# A minibinder at the surface of an HPF/RaiA family protein

The target was an HPF/RaiA family ribosome-associated protein from unclassified Oxalobacteraceae.

Target sequence: MNLQMVAQDFSLTPSLQDYLQRRLGAAFARVSSRVMRIVVHLRDLNGPRGGCDMACQISVTIPGQPAVVIREVQSDMYKAINAAIKRAAYRARVVTHRRSSPRYAKPDIMPDTSLHSEEPGARD

Starting binder sequence: DRDLREFNRLAYEFKRLFHIPVEQISLEEFSRRGRDLIRRLKDVVRRASFDTRDAKRSIRRMERILREEERFLRRYQQ

The two are predicted to dock like this:
């Protein structure tokens, strides 16, 4: 699994790189053999005066499947990263599970209601 | 000042465009809405009575952001 990080108008510190590597490694552990590449783009949507719009976009390349592309915009970059990773990993699991001819009609079982952390729509 | 308020409103709508989940809007529609907002921002600046230096820089930044997002989606969403 190849990981690429790109930052635009945002500083990609060593600490943040470590965080991304650990979180992506953990989140994609169950599908890592099926994932060829993950690309993370970090962007500050605010102007020089700042604001509360930090964007994290994740592209997951899975051979033989459409790419998974997720965008999260949150009040701070760690919140955007966390939400984007959660959604991207979930979509990757759904896509890889469905690839082999879905036997279950309920892929949403994976995020059963007991998870609750699958929060609908990223928090503003 | 009405012009400044309208500028700020349109700028806010530009950022709101990025809150739409990628799967809920086509690249074509995303680009159309983004470019329309930039055109309207430029129209406000052209008519404005306030100092427009910061507003013009903001528009150029928004144009760059939109162009880069279009390139990303075109590359990875296809």
């Amino acid at each position: 699994m190849n990981l690429q990080m790109v930052a635009q108008d945002f500083s990609l510190t060593p600490s943040l790189q470590d965080y991304l590597q650990r979180r992506l490694g953990a989140a994609f552990a169950r599908v890592s053999s099926r994932v060829m590449r993950i690309v993370v783009h970090l962007r500050d949507l605010n102007g020089p005066r700042g604001g509360c719009d930090m964007a994290c976009q994740i592209s997951v390349t899975i051979p033989g499947q459409p790419a998974v592309v997720i965008r999260e915009v949150q009040s701070d970059m760690y919140k955007a990263i966390n939400a984007a990773i959660k959604r991207a990993a979930y979509r990757a699991r759904v896509v890889t599970h469905r690839r082999s001819s879905p036997r279950y009609a309920k892929p949403d079982i994976m995020p059963d209601t007991s998870l609750h952390s699958e929060e609908p729509g990223a928090r503003d | 000042d009405r012009d400044l308020r309208e500028f700020n409103r349109l700028a806010y709508e530009f950022k709101r465009l990025f809150h739409i989940p990628v799967e809920q809007i086509s690249l074509e529609e995303f680009s159309r809405r983004g470019r329309d907002l930039i055109r309207r921002l430029k129209d406000v600046v052209r008519r404005a009575s306030f100092d427009t230096r910061d507003a013009k820089r903001s528009i150029r930044r928004m144009e760059r952001i939109l162009r880069e997002e279009e390139r990303f989606l075109r590359r990875y969403q296809q």

Binding was never measured, and every structure and outcome described here is a computational prediction.

## Helix 3 and the target's strands

Trial 1 paired S58N with F72W: a worse binder, by prediction. In the binder's helix 3, Ser58 had made no lasting contact, while Phe72 had rested on the target's His41, Gln57 and Val69. The variant could not be placed reliably, so its contacts offered no explanation.

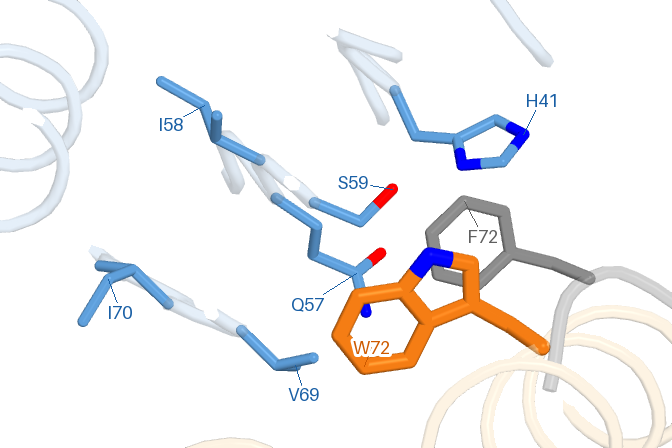
F72W beside target His41, Gln57 and Val69, with the old side chain gray, the new one orange and target residues blue. Here and below, any dashes link polar atoms that lie close in one sampled model; only those that persist from model to model count as bonds in the text.

Under F18Y, R64K and F72K in trial 2, predicted affinity fell steeply. The binder's Phe18, in helix 1, had lain against target Leu45, and its Arg64 had formed a salt bridge with target Asp9. No dependable pose emerged. A charged lysine may have been a poor substitute for the ring at 72, but the mutations were not separated.

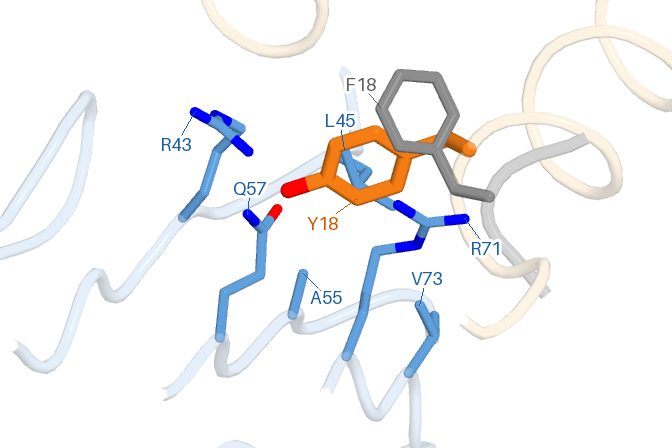
F18Y, overlaid on the earlier pose, near target Leu45, Arg71 and Val73.

In trial 3, the Q77A variant's predicted binding outperformed the starting design's, and it became the running best. Just beyond helix 3, the binder's Gln77 had only grazed target Val69, whereas alanine packed against it. A small nonpolar group probably suited the valine better than a long polar one.

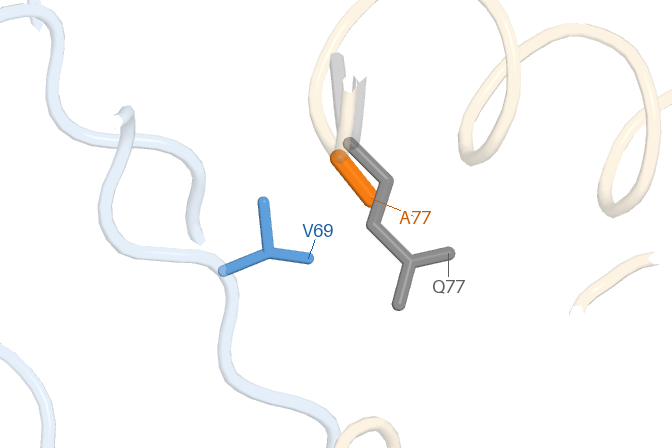
Q77A next to target Val69.

Trial 4 introduced F18Y, R61I and Y76L, and the result was a large decline in modelled binding. The binder's Phe18 had contacted target Leu45 and Arg71, its Arg61 had met Gly47, and its Tyr76 had covered Val39 and Ser59. With the variant's position uncertain, the loss could not be traced to any one site.

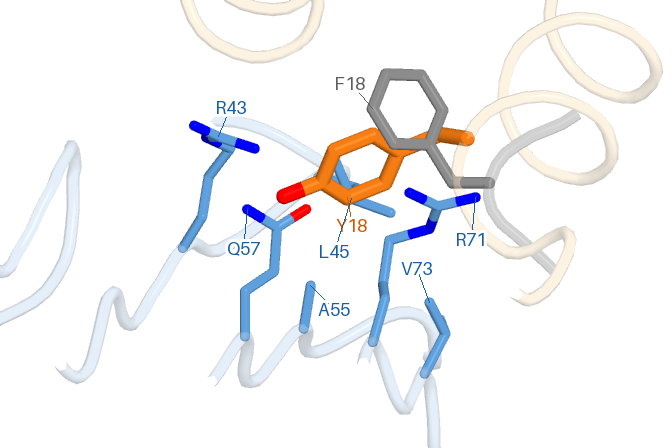
F18Y, superimposed on the earlier pose, with target Leu45, Arg71 and Val73.

Due to E23F and Y76Q in trial 5, the predicted interaction was severely undermined. Glu23, in a binder loop, had only brushed target Arg87, while the binder's Tyr76 had lain across Val39 and Ser59. No reliable complex was obtained. Glutamine may have lacked the broad face needed to cover those strand residues, though Phe23 could also have contributed.

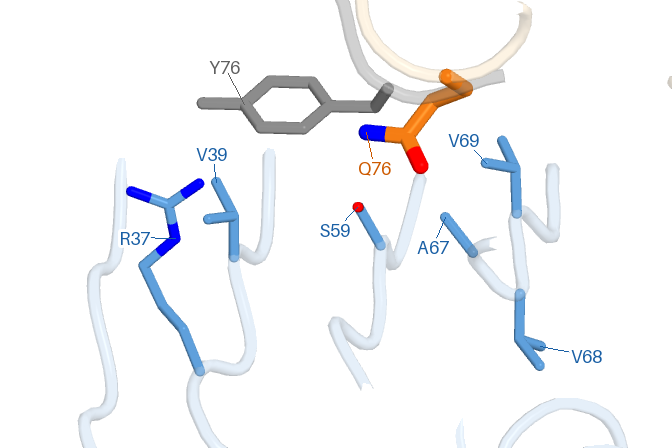
Y76Q, laid onto the earlier pose, near target Val39, Ser59 and Val69.

## The target's 44–49 loop and neighbouring strands

Under R61Y and F72W in trial 6, predicted binding was better, and both mutations were carried forward. In the running best, the binder's Arg61 had packed only on target Gly47. Tyrosine spread over Asp9 and the stretch from Leu45 to Pro48, hydrogen bonding to Asp9 and the backbone of Asp44. The binder's Trp72 kept phenylalanine's contacts with His41 and Gln57 and also reached Val69. The wider coverage apparently outweighed a lost salt bridge between binder Asp54 and target Arg49. F72W had also appeared in the unsuccessful first trial, so its own contribution remained unclear.

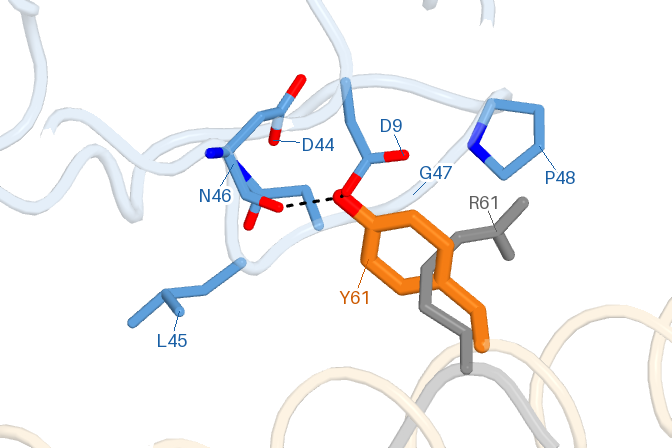
R61Y beside target Asp9 and the stretch from Asp44 to Pro48.

Trial 7 combined I20L with W72L: a far worse binder in the model. Binder residue 20 kept its backbone hydrogen bond to target Arg71. Leu72, however, retained only His41 of tryptophan's three partners, and the binder's Glu69 lost its hydrogen bond to target Gln57. Leucine was probably too small to span this patch, although I20L could not be excluded as a cause.

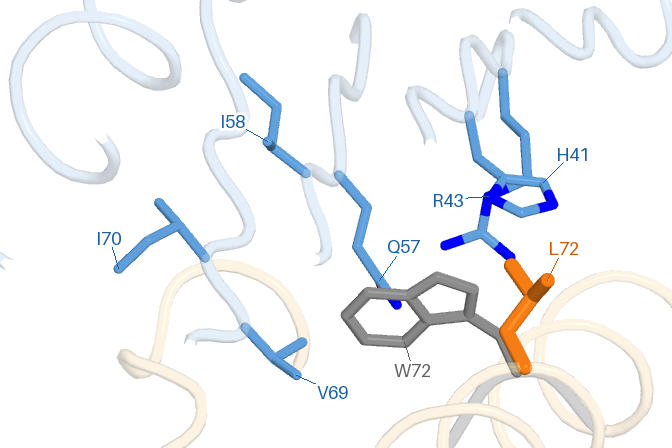
W72L facing target His41, Gln57 and Val69.

## Around the target's Leu45 and Arg71

Under F18M and L73V in trial 8, computed affinity dropped sharply. The binder's Phe18 had packed on target Leu45 and hydrogen bonded through its backbone to Arg71, which binder Leu73 had touched lightly. The variant found no convincing placement. Flexible methionine may have supported this contact less well than a rigid ring, and valine is also less suited to helices than leucine.

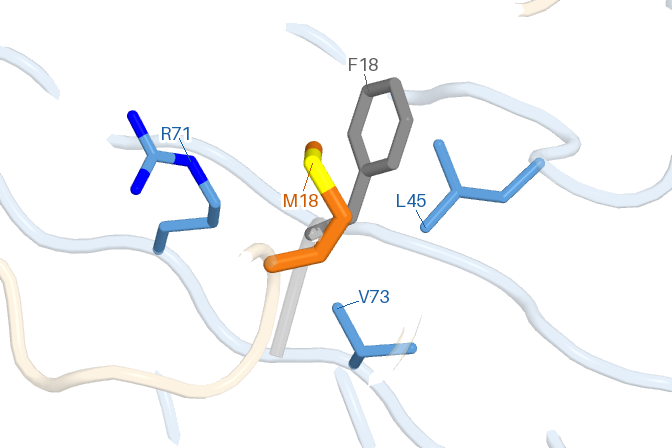
F18M near target Leu45, Arg71 and Val73.

In trial 9, the E69Y variant's predicted binding fell far short of the running best's. The binder's Glu69 had formed salt bridges with target Arg43 and Arg71 and a hydrogen bond with Gln57. The variant's pose was unresolved, but this lone mutation suggested that the site needed a negative charge between the arginines, had no room for a ring, or both.

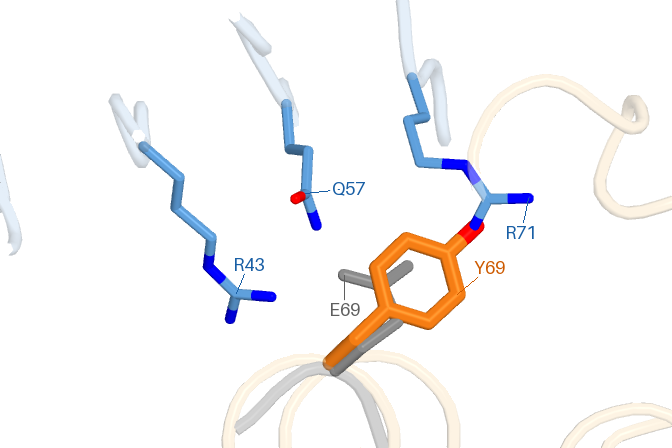
E69Y, overlaid on the earlier pose, among target Arg43, Gln57 and Arg71.

Trial 10 brought in P21R, E23K and I65Y, and a steep decline in predicted binding followed. The binder's Pro21 had skimmed target Arg71, its Glu23 had paired with Arg91, and its Ile65 had rested on Leu45. The model settled on no clear arrangement. New positive charges near target arginines could have caused repulsion, and tyrosine could have crowded Leu45.

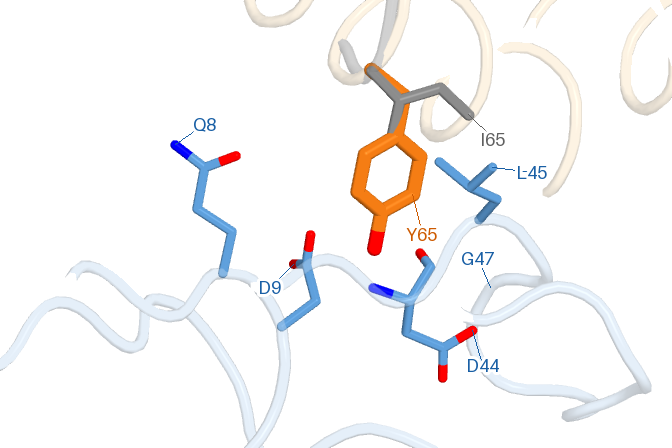
I65Y, superimposed on the earlier pose, near target Asp9, Asp44 and Leu45.

## The target's loop from Asp44 to Asp53

Due to H19Y, S58N and M62F in trial 11, the predicted interaction was reinforced, giving a new running best. The binder's Tyr19 preserved histidine's hydrogen bond to target Asp53 and its contact with Val73, and added packing on Asp53. Where binder Ser58 had scarcely reached Arg49, asparagine hydrogen bonded to the backbone of Asn46 and Arg49 and packed along Gly47, Pro48 and Arg49. Its amide seemed well matched to exposed loop backbone, although S58N had not helped alongside F72W in trial 1. Binder Phe62 only grazed Leu45 and Asn46, where methionine had made no steady contact. The binder's Phe7 and Asn8 also engaged Arg49. Credit belonged to the three mutations together.

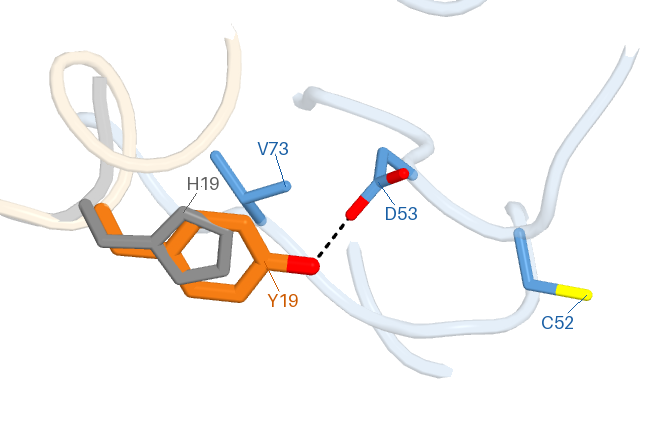
H19Y beside target Cys52, Asp53 and Val73.

Under N58S and Y61K in trial 12, modelled binding was worse. The binder's Ser58 lost asparagine's hydrogen bonds to the target backbone. Its Lys61 formed a salt bridge with target Asp44 and hydrogen bonded to the loop backbone, but gave up tyrosine's packing along that loop. Binder Phe7 and Asn8 released Arg49, which paired with binder Asp54 instead. The new charge pairs apparently did not replace the lost close fit.

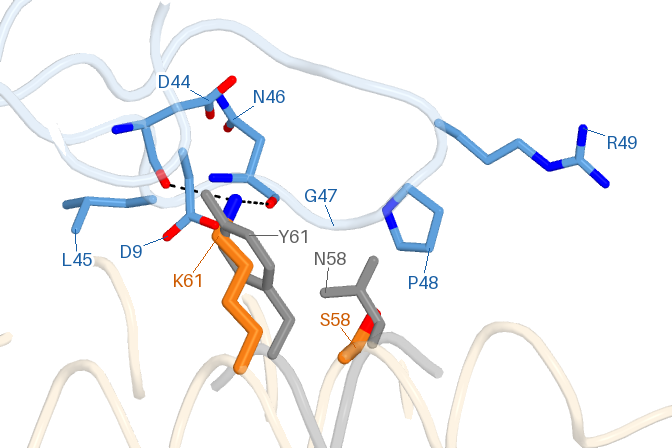
Y61K and N58S along target Asp9 and the loop from Asp44 to Arg49.

## The edges of the interface

Trial 13 joined F7M, D54E and A77F: a worse binder, as computed. The binder's Phe7 had packed on target Arg49 and its Asp54 had lightly touched it, but neither replacement held a steady contact. Binder Asn8 and Asn58 also lost hydrogen bonds to that loop. Phe77 packed on target Val69, which alanine had by then only brushed, yet the looser hold on the loop seemed to matter more.

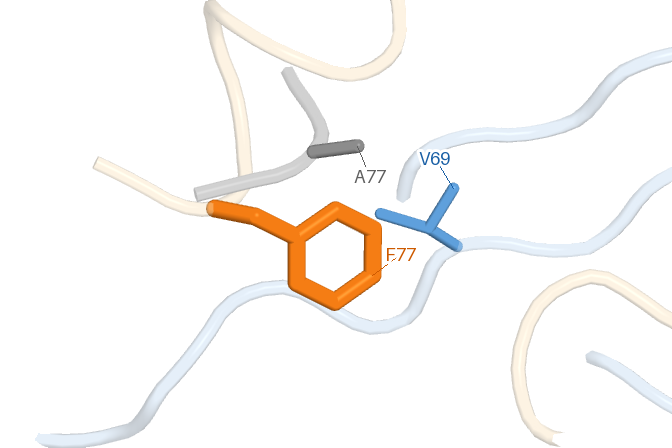
A77F next to target Val69.

Under Y76G in trial 14, predicted affinity went down greatly. The binder's Tyr76 had covered target Val39 and Ser59, whereas glycine made only glancing contact with Ala67 and Val69. Losing the ring probably left that patch bare, and glycine may also have loosened the end of helix 3. The earlier leucine and glutamine variants, though they carried other mutations, were consistent with a need for the ring.

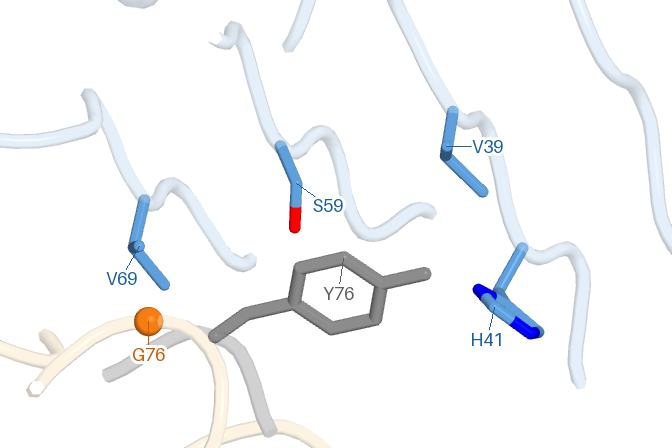
Y76G opposite target Val39, Ser59 and Val69.

## The target's Asp9 and the adjacent loop

In trial 15, the Y19Q, N58S and Y61R variant's expected binding underperformed the running best's by a wide margin. The binder's Tyr19 had held target Asp53 and Val73, while its Asn58 and Tyr61 had lined the stretch from Asp44 to Arg49. No trustworthy pose resulted. Changing all three at once plausibly weakened the grip along the whole loop.

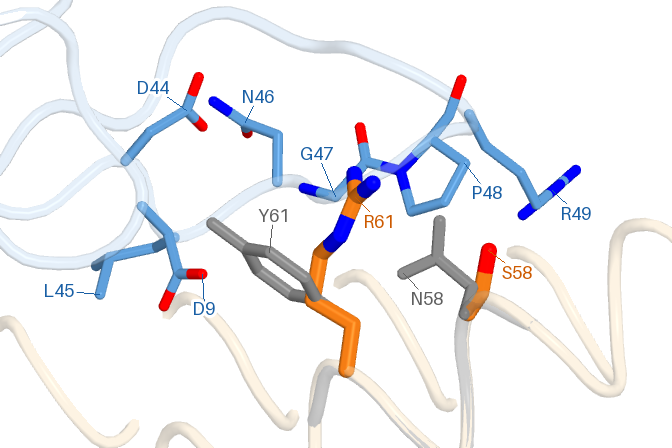
Y61R and N58S, laid onto the earlier pose, along target Asp9 and Asp44 to Arg49.

Trial 16 introduced Y61F, and predicted binding declined. The binder's Phe61 still packed on target Leu45, Asn46 and Gly47, but lost tyrosine's contacts with Asp9, Asp44 and Pro48, including the hydrogen bond to the Asp44 backbone. Binder Phe7 and Asn8 again let go of Arg49. Since only a hydroxyl had been removed, that group probably helped seat the ring against the loop.

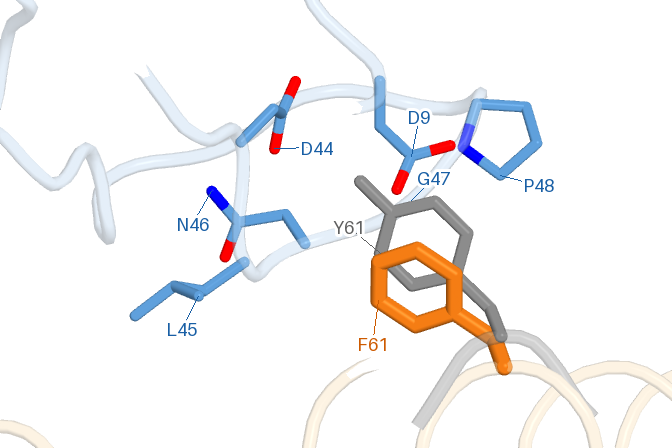
Y61F beside target Asp9 and the stretch from Asp44 to Pro48.

## The interface as a whole

The best design came from trial 11 and carried H19Y, S58N, R61Y, M62F, F72W and Q77A. It was predicted to bind far better than the starting design, with a confidently modelled interface.

Final binder sequence: DRDLREFNRLAYEFKRLFYIPVEQISLEEFSRRGRDLIRRLKDVVRRASFDTRDAKRNIRYFERILREEERWLRRYAQ

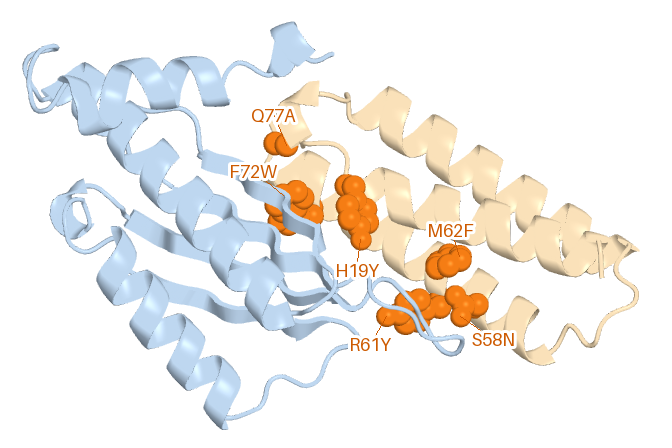
The final complex, with the target pale blue, the binder pale orange and side chains that differ from the start as orange spheres.

The predictions favored a binder that covered the target's strands while gripping its 44–49 loop. Single mutations gave the clearest evidence: glutamate at binder position 69 between target Arg43 and Arg71, tyrosine at 76 over Val39 and Ser59, tyrosine rather than phenylalanine at 61, and alanine rather than glutamine at 77.

Combined mutations gave less direct support for a large aromatic at binder position 72 over target His41, Gln57 and Val69, phenylalanine at 18 on Leu45, tyrosine at 19 by Asp53, and asparagine at 58 along the loop backbone. The binder's Lys15 and Arg64 supplied positive partners for target Asp53 and Asp9, and its Phe7 and Asn8 held Arg49.

The predictions disfavored removing the charge at binder position 69, trading interface rings for smaller or flexible side chains, and, more tentatively, adding positive charge near the target's arginines.